An exposed phenylalanine marks the binding site on the target, a universal stress protein from Lactobacillaceae. It lies on a strand, with an arginine and two histidines to one side and a largely hydrophobic stretch of helices and loops to the other.

Target sequence: MLSNSYKRILVPIDGSKATPKVMETAIQVARLNDAHLDILNVAQVNQLADGYADILALSEDQTFDLVQLVTARLRDLKEEALQAGVKSVDIHVRFGNPKQVIAKDFPLDHQPDLIVMGRTGLTALERVLVGSVTAYVQRFAPCDVLTVRI

The starting design is a helical minibinder of 93 residues: SERERERERIFEALEELANRADRKIRRAEREGADNEALMNIAPIIIYLQVLFKKIFALDEDEDEDEEEEREIKRRKKELMARIEALEKELEEL

All structures and binding outcomes here are computational estimates, and none has been measured.

Initially, binder helix 1 lies against target F95 and R94, helix 2 runs across the hydrophobic stretch from target V93 to L56, and helix 3 reaches target E60. Each candidate is built on the best design so far and compared with it, and replacements are carried forward only where stated.

Candidate 1 carries N40W+P43N in helix 2, where N40 hydrogen-bonds to target R75 and P43 rests against target T71. On this prediction, the pair would make binding weaker. Neither new side chain can be placed reliably. Trading a hydrogen-bonding amide for a bulky indole may contribute, but the two effects cannot be separated.

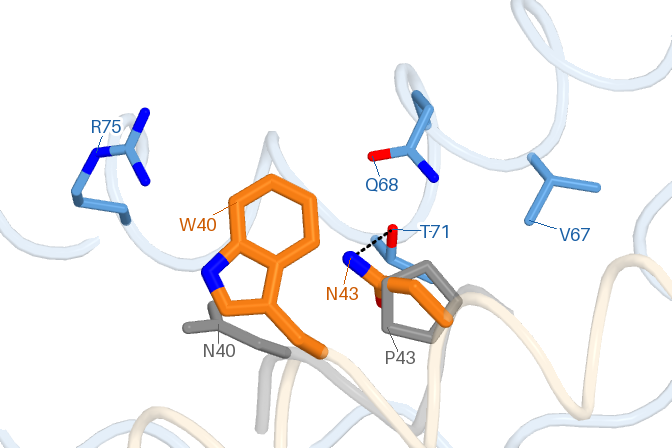
N40W+P43N near target V67, Q68, T71 and R75, with old side chains gray, new ones orange and target residues blue. In every panel, a dashed line is a polar contact in that particular model; the text counts only contacts that most of the models share.

Candidate 2 carries E29Q in helix 1. E29 forms a salt bridge with target R94 and hydrogen bonds with target H92 and H110. Predicted binding is severely impaired, and no dependable pose emerges. Glutamine keeps the shape of glutamate without its charge, which suggests that the charge matters.

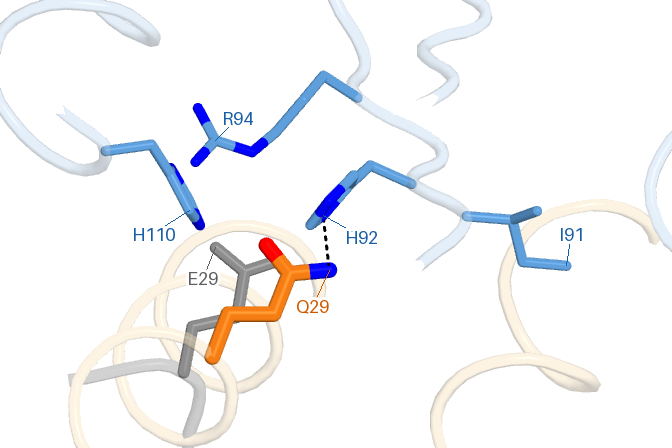
E29Q beside target I91, H92, R94 and H110.

Candidate 3, E29K, puts a lysine in place of the same acidic partner of target R94. The complex is likely far looser than with the best design so far. Its geometry is uncertain, but a positive charge would remove the salt bridge and could repel the arginine.

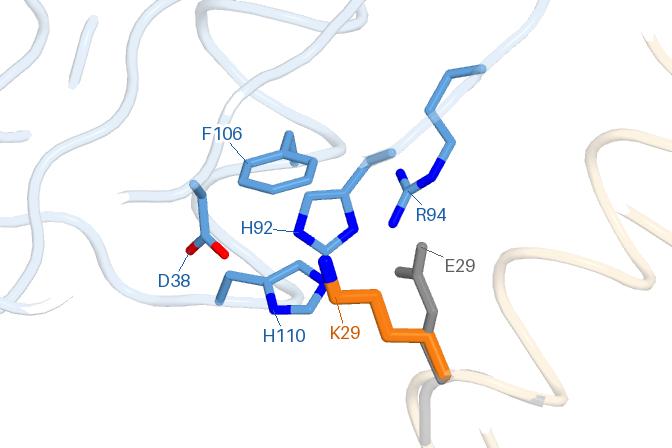
E29K, overlaid on the earlier pose, near target H92, R94 and H110.

Candidate 4, E29L, exchanges that glutamate and its polar contacts for a hydrophobic side chain. With this replacement, modelled binding is greatly reduced. The leucine has no reliable placement, and it could offer neither charge nor hydrogen bonds to this polar patch.

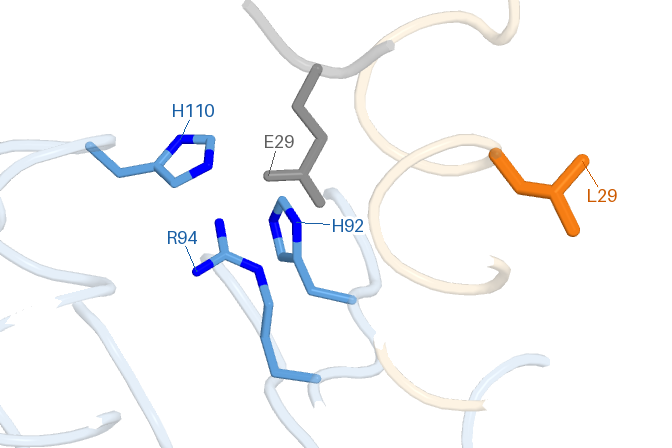
E29L, overlaid on the earlier pose, with target H92, R94 and H110.

Candidate 5 carries D22E in helix 1, where D22 lies against target F95 and hydrogen-bonds to its backbone. The variant is predicted to be a much worse binder than the best design so far. Its contacts are unresolved. Since the charge is unchanged, the extra methylene may carry the carboxylate beyond a backbone partner that cannot easily move to meet it.

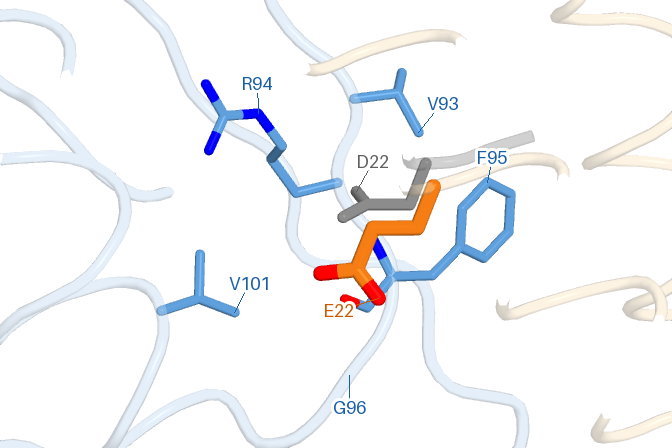
D22E, overlaid on the earlier pose, near target R94, F95 and G96.

Candidate 6 carries A21S+E29N in helix 1. A21 only grazes target F95, while E29 engages the target's arginine and histidines. Computed binding drops sharply, leaving no trustworthy pose. Asparagine is neutral and shorter than glutamate, so the result fits the other replacements at position 29, although the serine may also contribute.

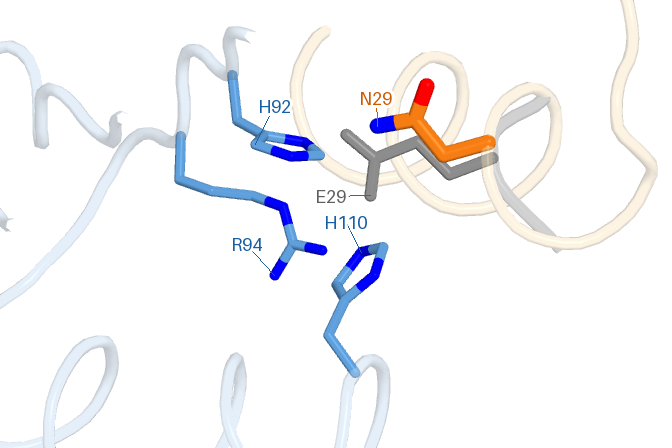
E29N, overlaid on the earlier pose, with target H92, R94 and H110.

Candidate 7, E29R, places a long hydrogen-bond donor where glutamate meets target H92, R94 and H110. On this prediction, binding would be much weaker. The arginine cannot be located with confidence, but like lysine it presumably brings an unsuitable charge toward target R94.

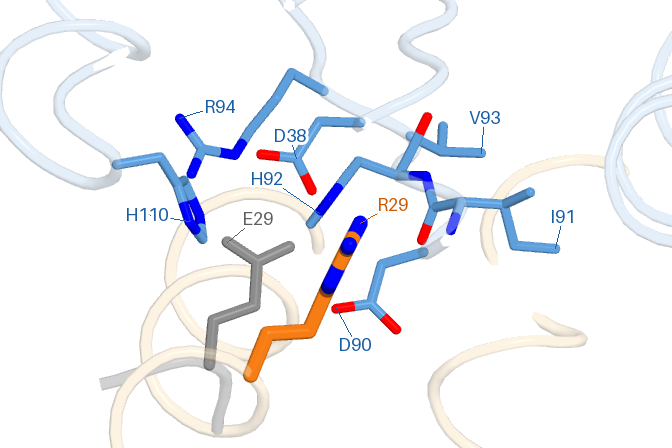
E29R, overlaid on the earlier pose, near target D90 to R94 and H110.

Candidate 8 carries M39R in helix 2, where methionine nestles against target I91 and V93. Predicted binding is heavily impaired, and the model settles on no clear arrangement. A likely cause is the cost of stripping water from a charged group to press it against aliphatic side chains.

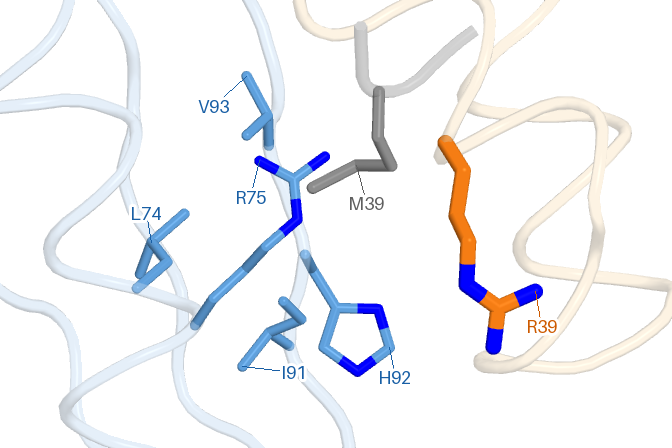
M39R, overlaid on the earlier pose, near target L74, R75, I91 and V93.

Candidate 9 carries E78R in helix 3, where E78 has no consistent contact with the target. The complex is predicted to be tighter than with the best design so far. R78 just brushes target E60. Elsewhere, binder N35 gains contact with target D90 and a hydrogen bond to the I91 backbone, and binder I46 meets target V70, while binder A42 and V50 lose target F95 and V45, respectively. Charge complementarity with E60 is a plausible reason, though the direct contact is slight. E78R is carried forward.

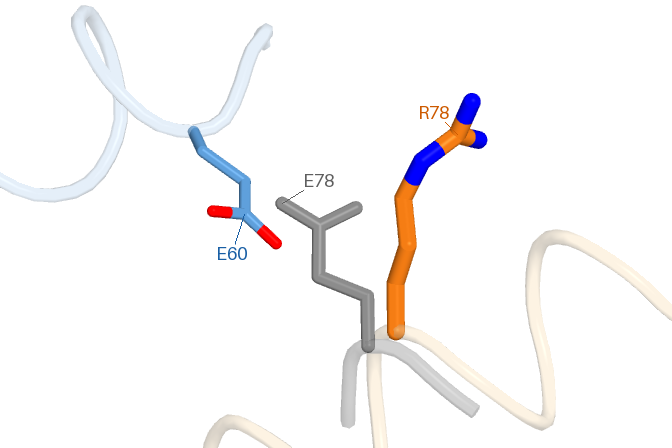
E78R near target E60, with the old binder overlaid on the new pose.

Candidate 10 carries P43A+V50G in helix 2. P43 touches target T71, and V50 sits against target I55 and T63. With both applied, binding is expected to be greatly reduced. No reliable pose is obtained. Glycine removes hydrophobic surface and tends to destabilize helices, but its share of the loss is not isolated.

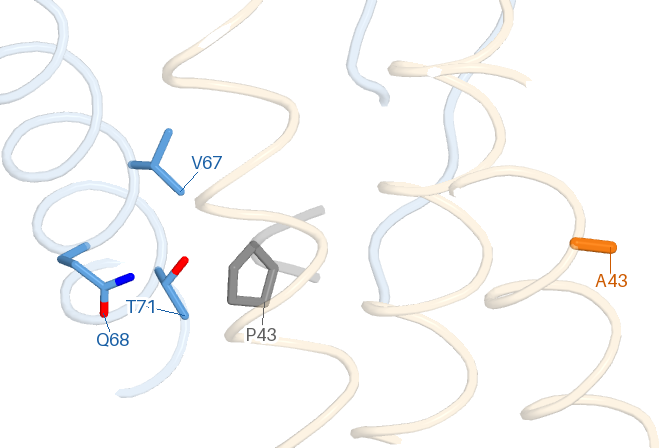
P43A, overlaid on the earlier pose, with target V67, Q68 and T71.

Candidate 11, F52S, replaces a helix 2 phenylalanine that leans on target V45. The variant is modelled as a far worse binder than the best design so far, and its contacts cannot be assigned. In this sequence background, the ring may support packing that a small polar serine does not.

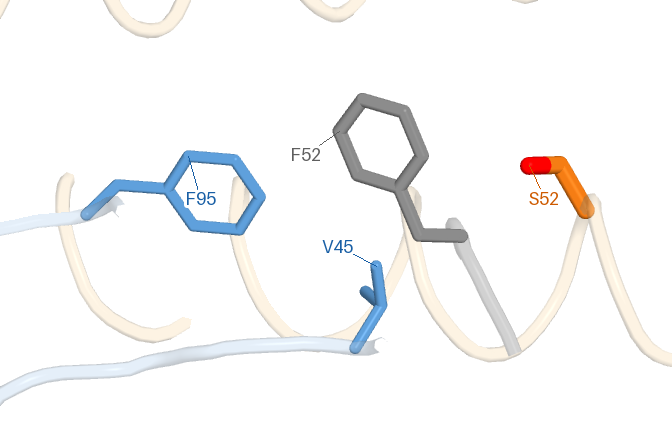
F52S, overlaid on the earlier pose, near target V45 and F95.

Candidate 12 carries K54G in helix 2. K54 lies along target L56 and hydrogen-bonds to target T63 and the L58 backbone. Computed binding drops. G54 only skims target I55, and binder P43 loses target T71. The lysine probably tethers this end of the helix, which glycine has no side chain to do.

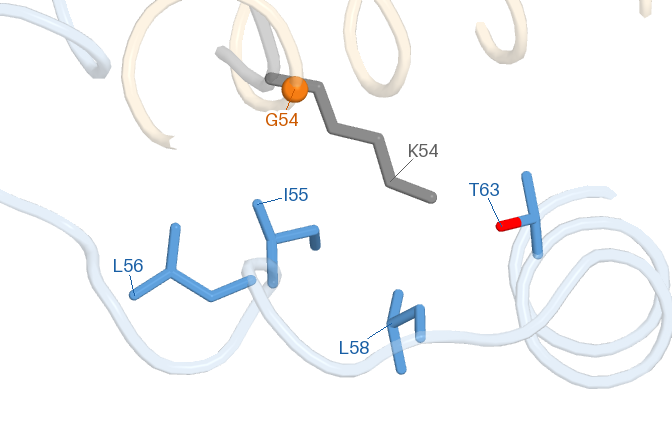
K54G beside target I55, L56, L58 and T63.

Candidate 13, P43E, replaces the helix 2 proline that contacts target T71. On this prediction, the replacement would make binding stronger. E43 hydrogen-bonds to target Q68 and binder V50 gains target L66. Binder E29 is no longer close to the like-charged target D109, although binder N35 loses its recent contacts. The new hydrogen bond and a more regular helix may both help. P43E is carried forward with E78R.

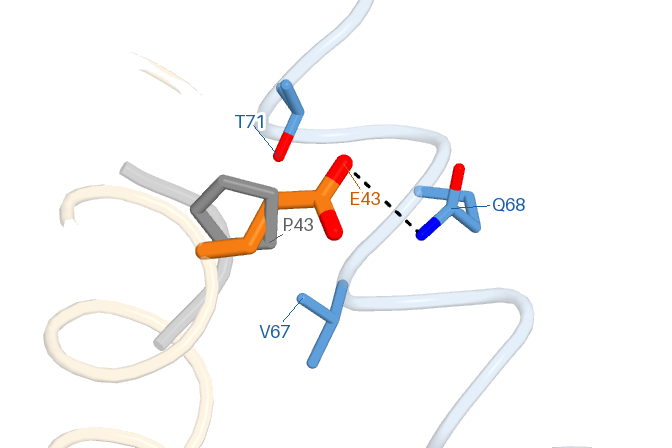
P43E beside target V67, Q68 and T71.

Candidate 14 carries I25L+Q49N. I25 in helix 1 lightly touches target V93, and Q49 in helix 2 rests on target A43. Predicted binding is severely impaired, with no well-defined pose. Both replacements are conservative, so altered branching, shorter reach or both may upset a close fit.

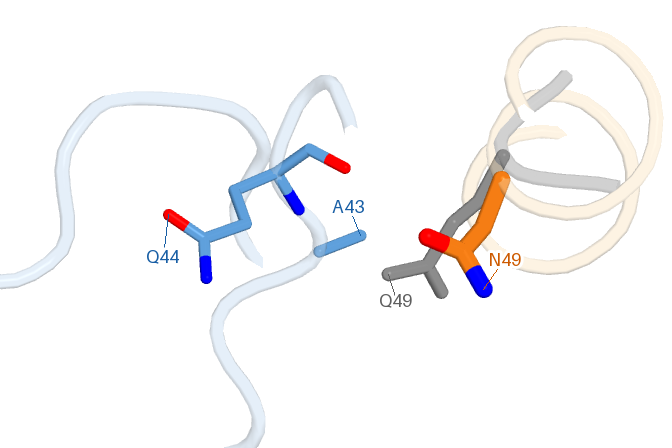
Q49N, overlaid on the earlier pose, near target A43 and Q44.

Candidate 15, E43K, reverses the charge of the residue now bonded to target Q68. The modelled complex is looser than with the best design so far. K43 keeps that hydrogen bond and contacts target V67 and T71, but approaches target R75. Binder M39 gains target T71, while binder V50 loses target L66. Repulsion from R75 plausibly outweighs the added packing.

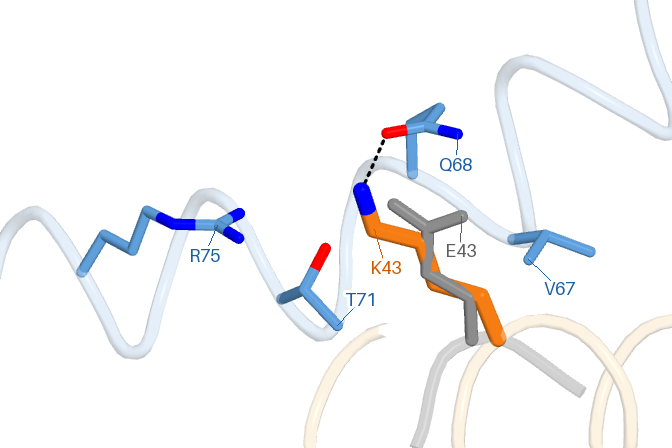
E43K beside target V67, Q68, T71 and R75.

Candidate 16 carries A37R+F52S in helix 2. A37 has no persistent target contact, and F52 now touches target V45 and F95. With the pair applied, predicted binding is enhanced. R37 also lacks a steady partner, and S52 retains only V45. Binder L14 gains target V45, binder M39 regains target I91, and binder Q49 hydrogen-bonds to the target Q44 backbone. The smaller residue may let the helices settle differently. However, F52S fares very poorly in candidate 11, which lacks both A37R and P43E, and the contacts do not establish what reverses the outcome. Both replacements are carried forward.

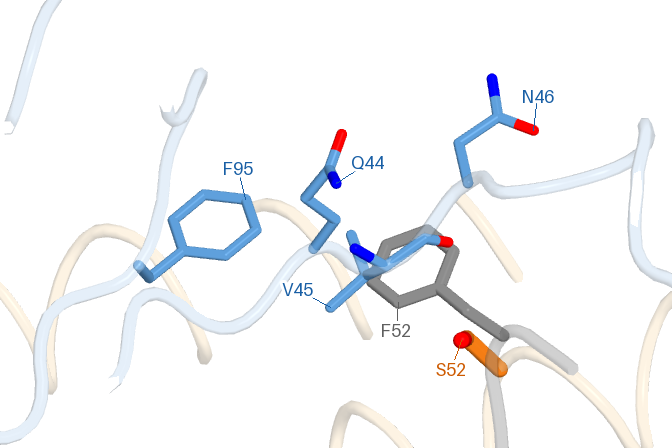
F52S beside target Q44, V45, N46 and F95.

Candidate 17 applies E29Q to this updated design, in which E29 still engages target H92, R94 and H110. The variant is predicted to bind far less well than the best design so far. Q29 merely grazes H110, and binder L14 loses target V45. Binder D22 picks up a salt bridge with R94, apparently too little to make up for the lost network.

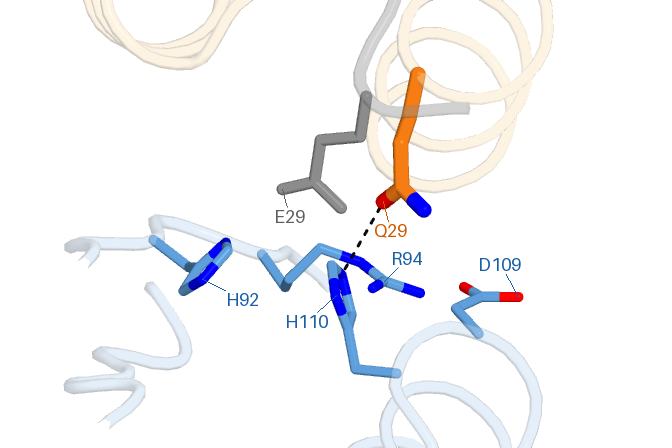
E29Q beside target H92, R94, D109 and H110.

Candidate 18 carries F56R in helix 2, where the ring covers target N46 and L48. Computed binding stays about level. R56 still contacts N46 and hydrogen-bonds to its backbone but gives up L48, and binder L14 loses target V45. The polar gain seems to offset the lost packing, and F56 is retained.

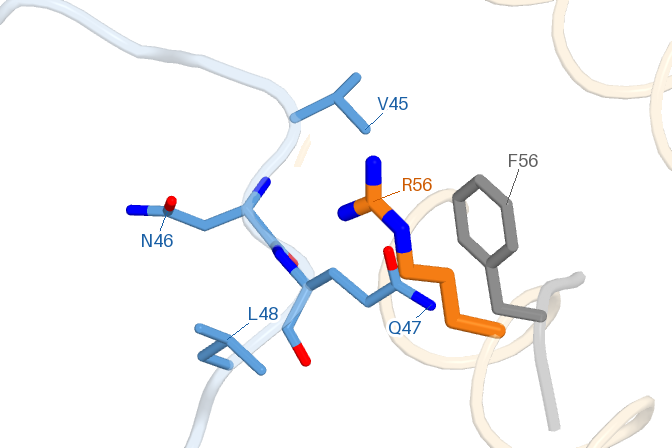
F56R beside target V45, N46, Q47 and L48.

The best design overall is candidate 16, which differs from the start by A37R+P43E+F52S+E78R. It is predicted to bind far better than the starting design, and its interface is modelled with confidence.

Final sequence: SERERERERIFEALEELANRADRKIRRAEREGADNERLMNIAEIIIYLQVLSKKIFALDEDEDEDEEEEREIKRRKKRLMARIEALEKELEEL

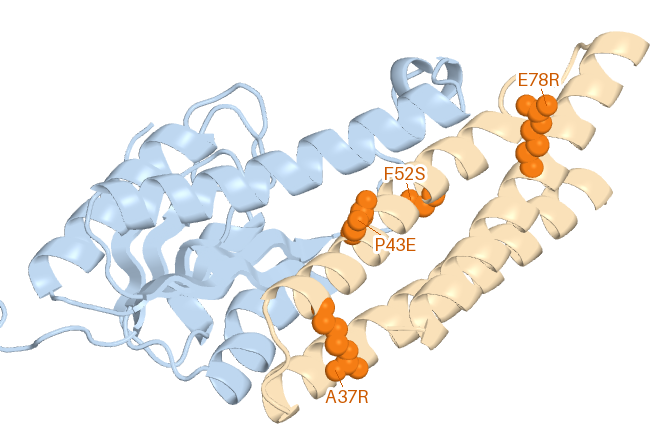
The final complex, with the target pale blue, the binder pale orange and side chains that differ from the start as orange spheres.

Against this target, the predictions most clearly favor a glutamate at binder position 29, facing target R94, H92 and H110. They also favor a short aspartate at 22 for the target F95 backbone, a hydrophobic residue such as methionine at 39 beside target I91, and a lysine at 54 reaching target L58 and T63. Binder I46, Y47 and V50 supply hydrophobic cover for target F64, L66, V67 and V70, although none is tested alone. Around this core, the predictions prefer charges that suit their neighbors: glutamate at 43 near target Q68 and R75, and arginine at 78 near target E60. Position 56 accepts phenylalanine or arginine, whereas serine at 52 is supported only alongside binder R37 and E43. The predictions disfavor neutral or positive residues at 29, a longer acid at 22, arginine at 39, lysine in place of glutamate at 43 and glycine at 54, as well as the pairs N40W+P43N, P43A+V50G and I25L+Q49N.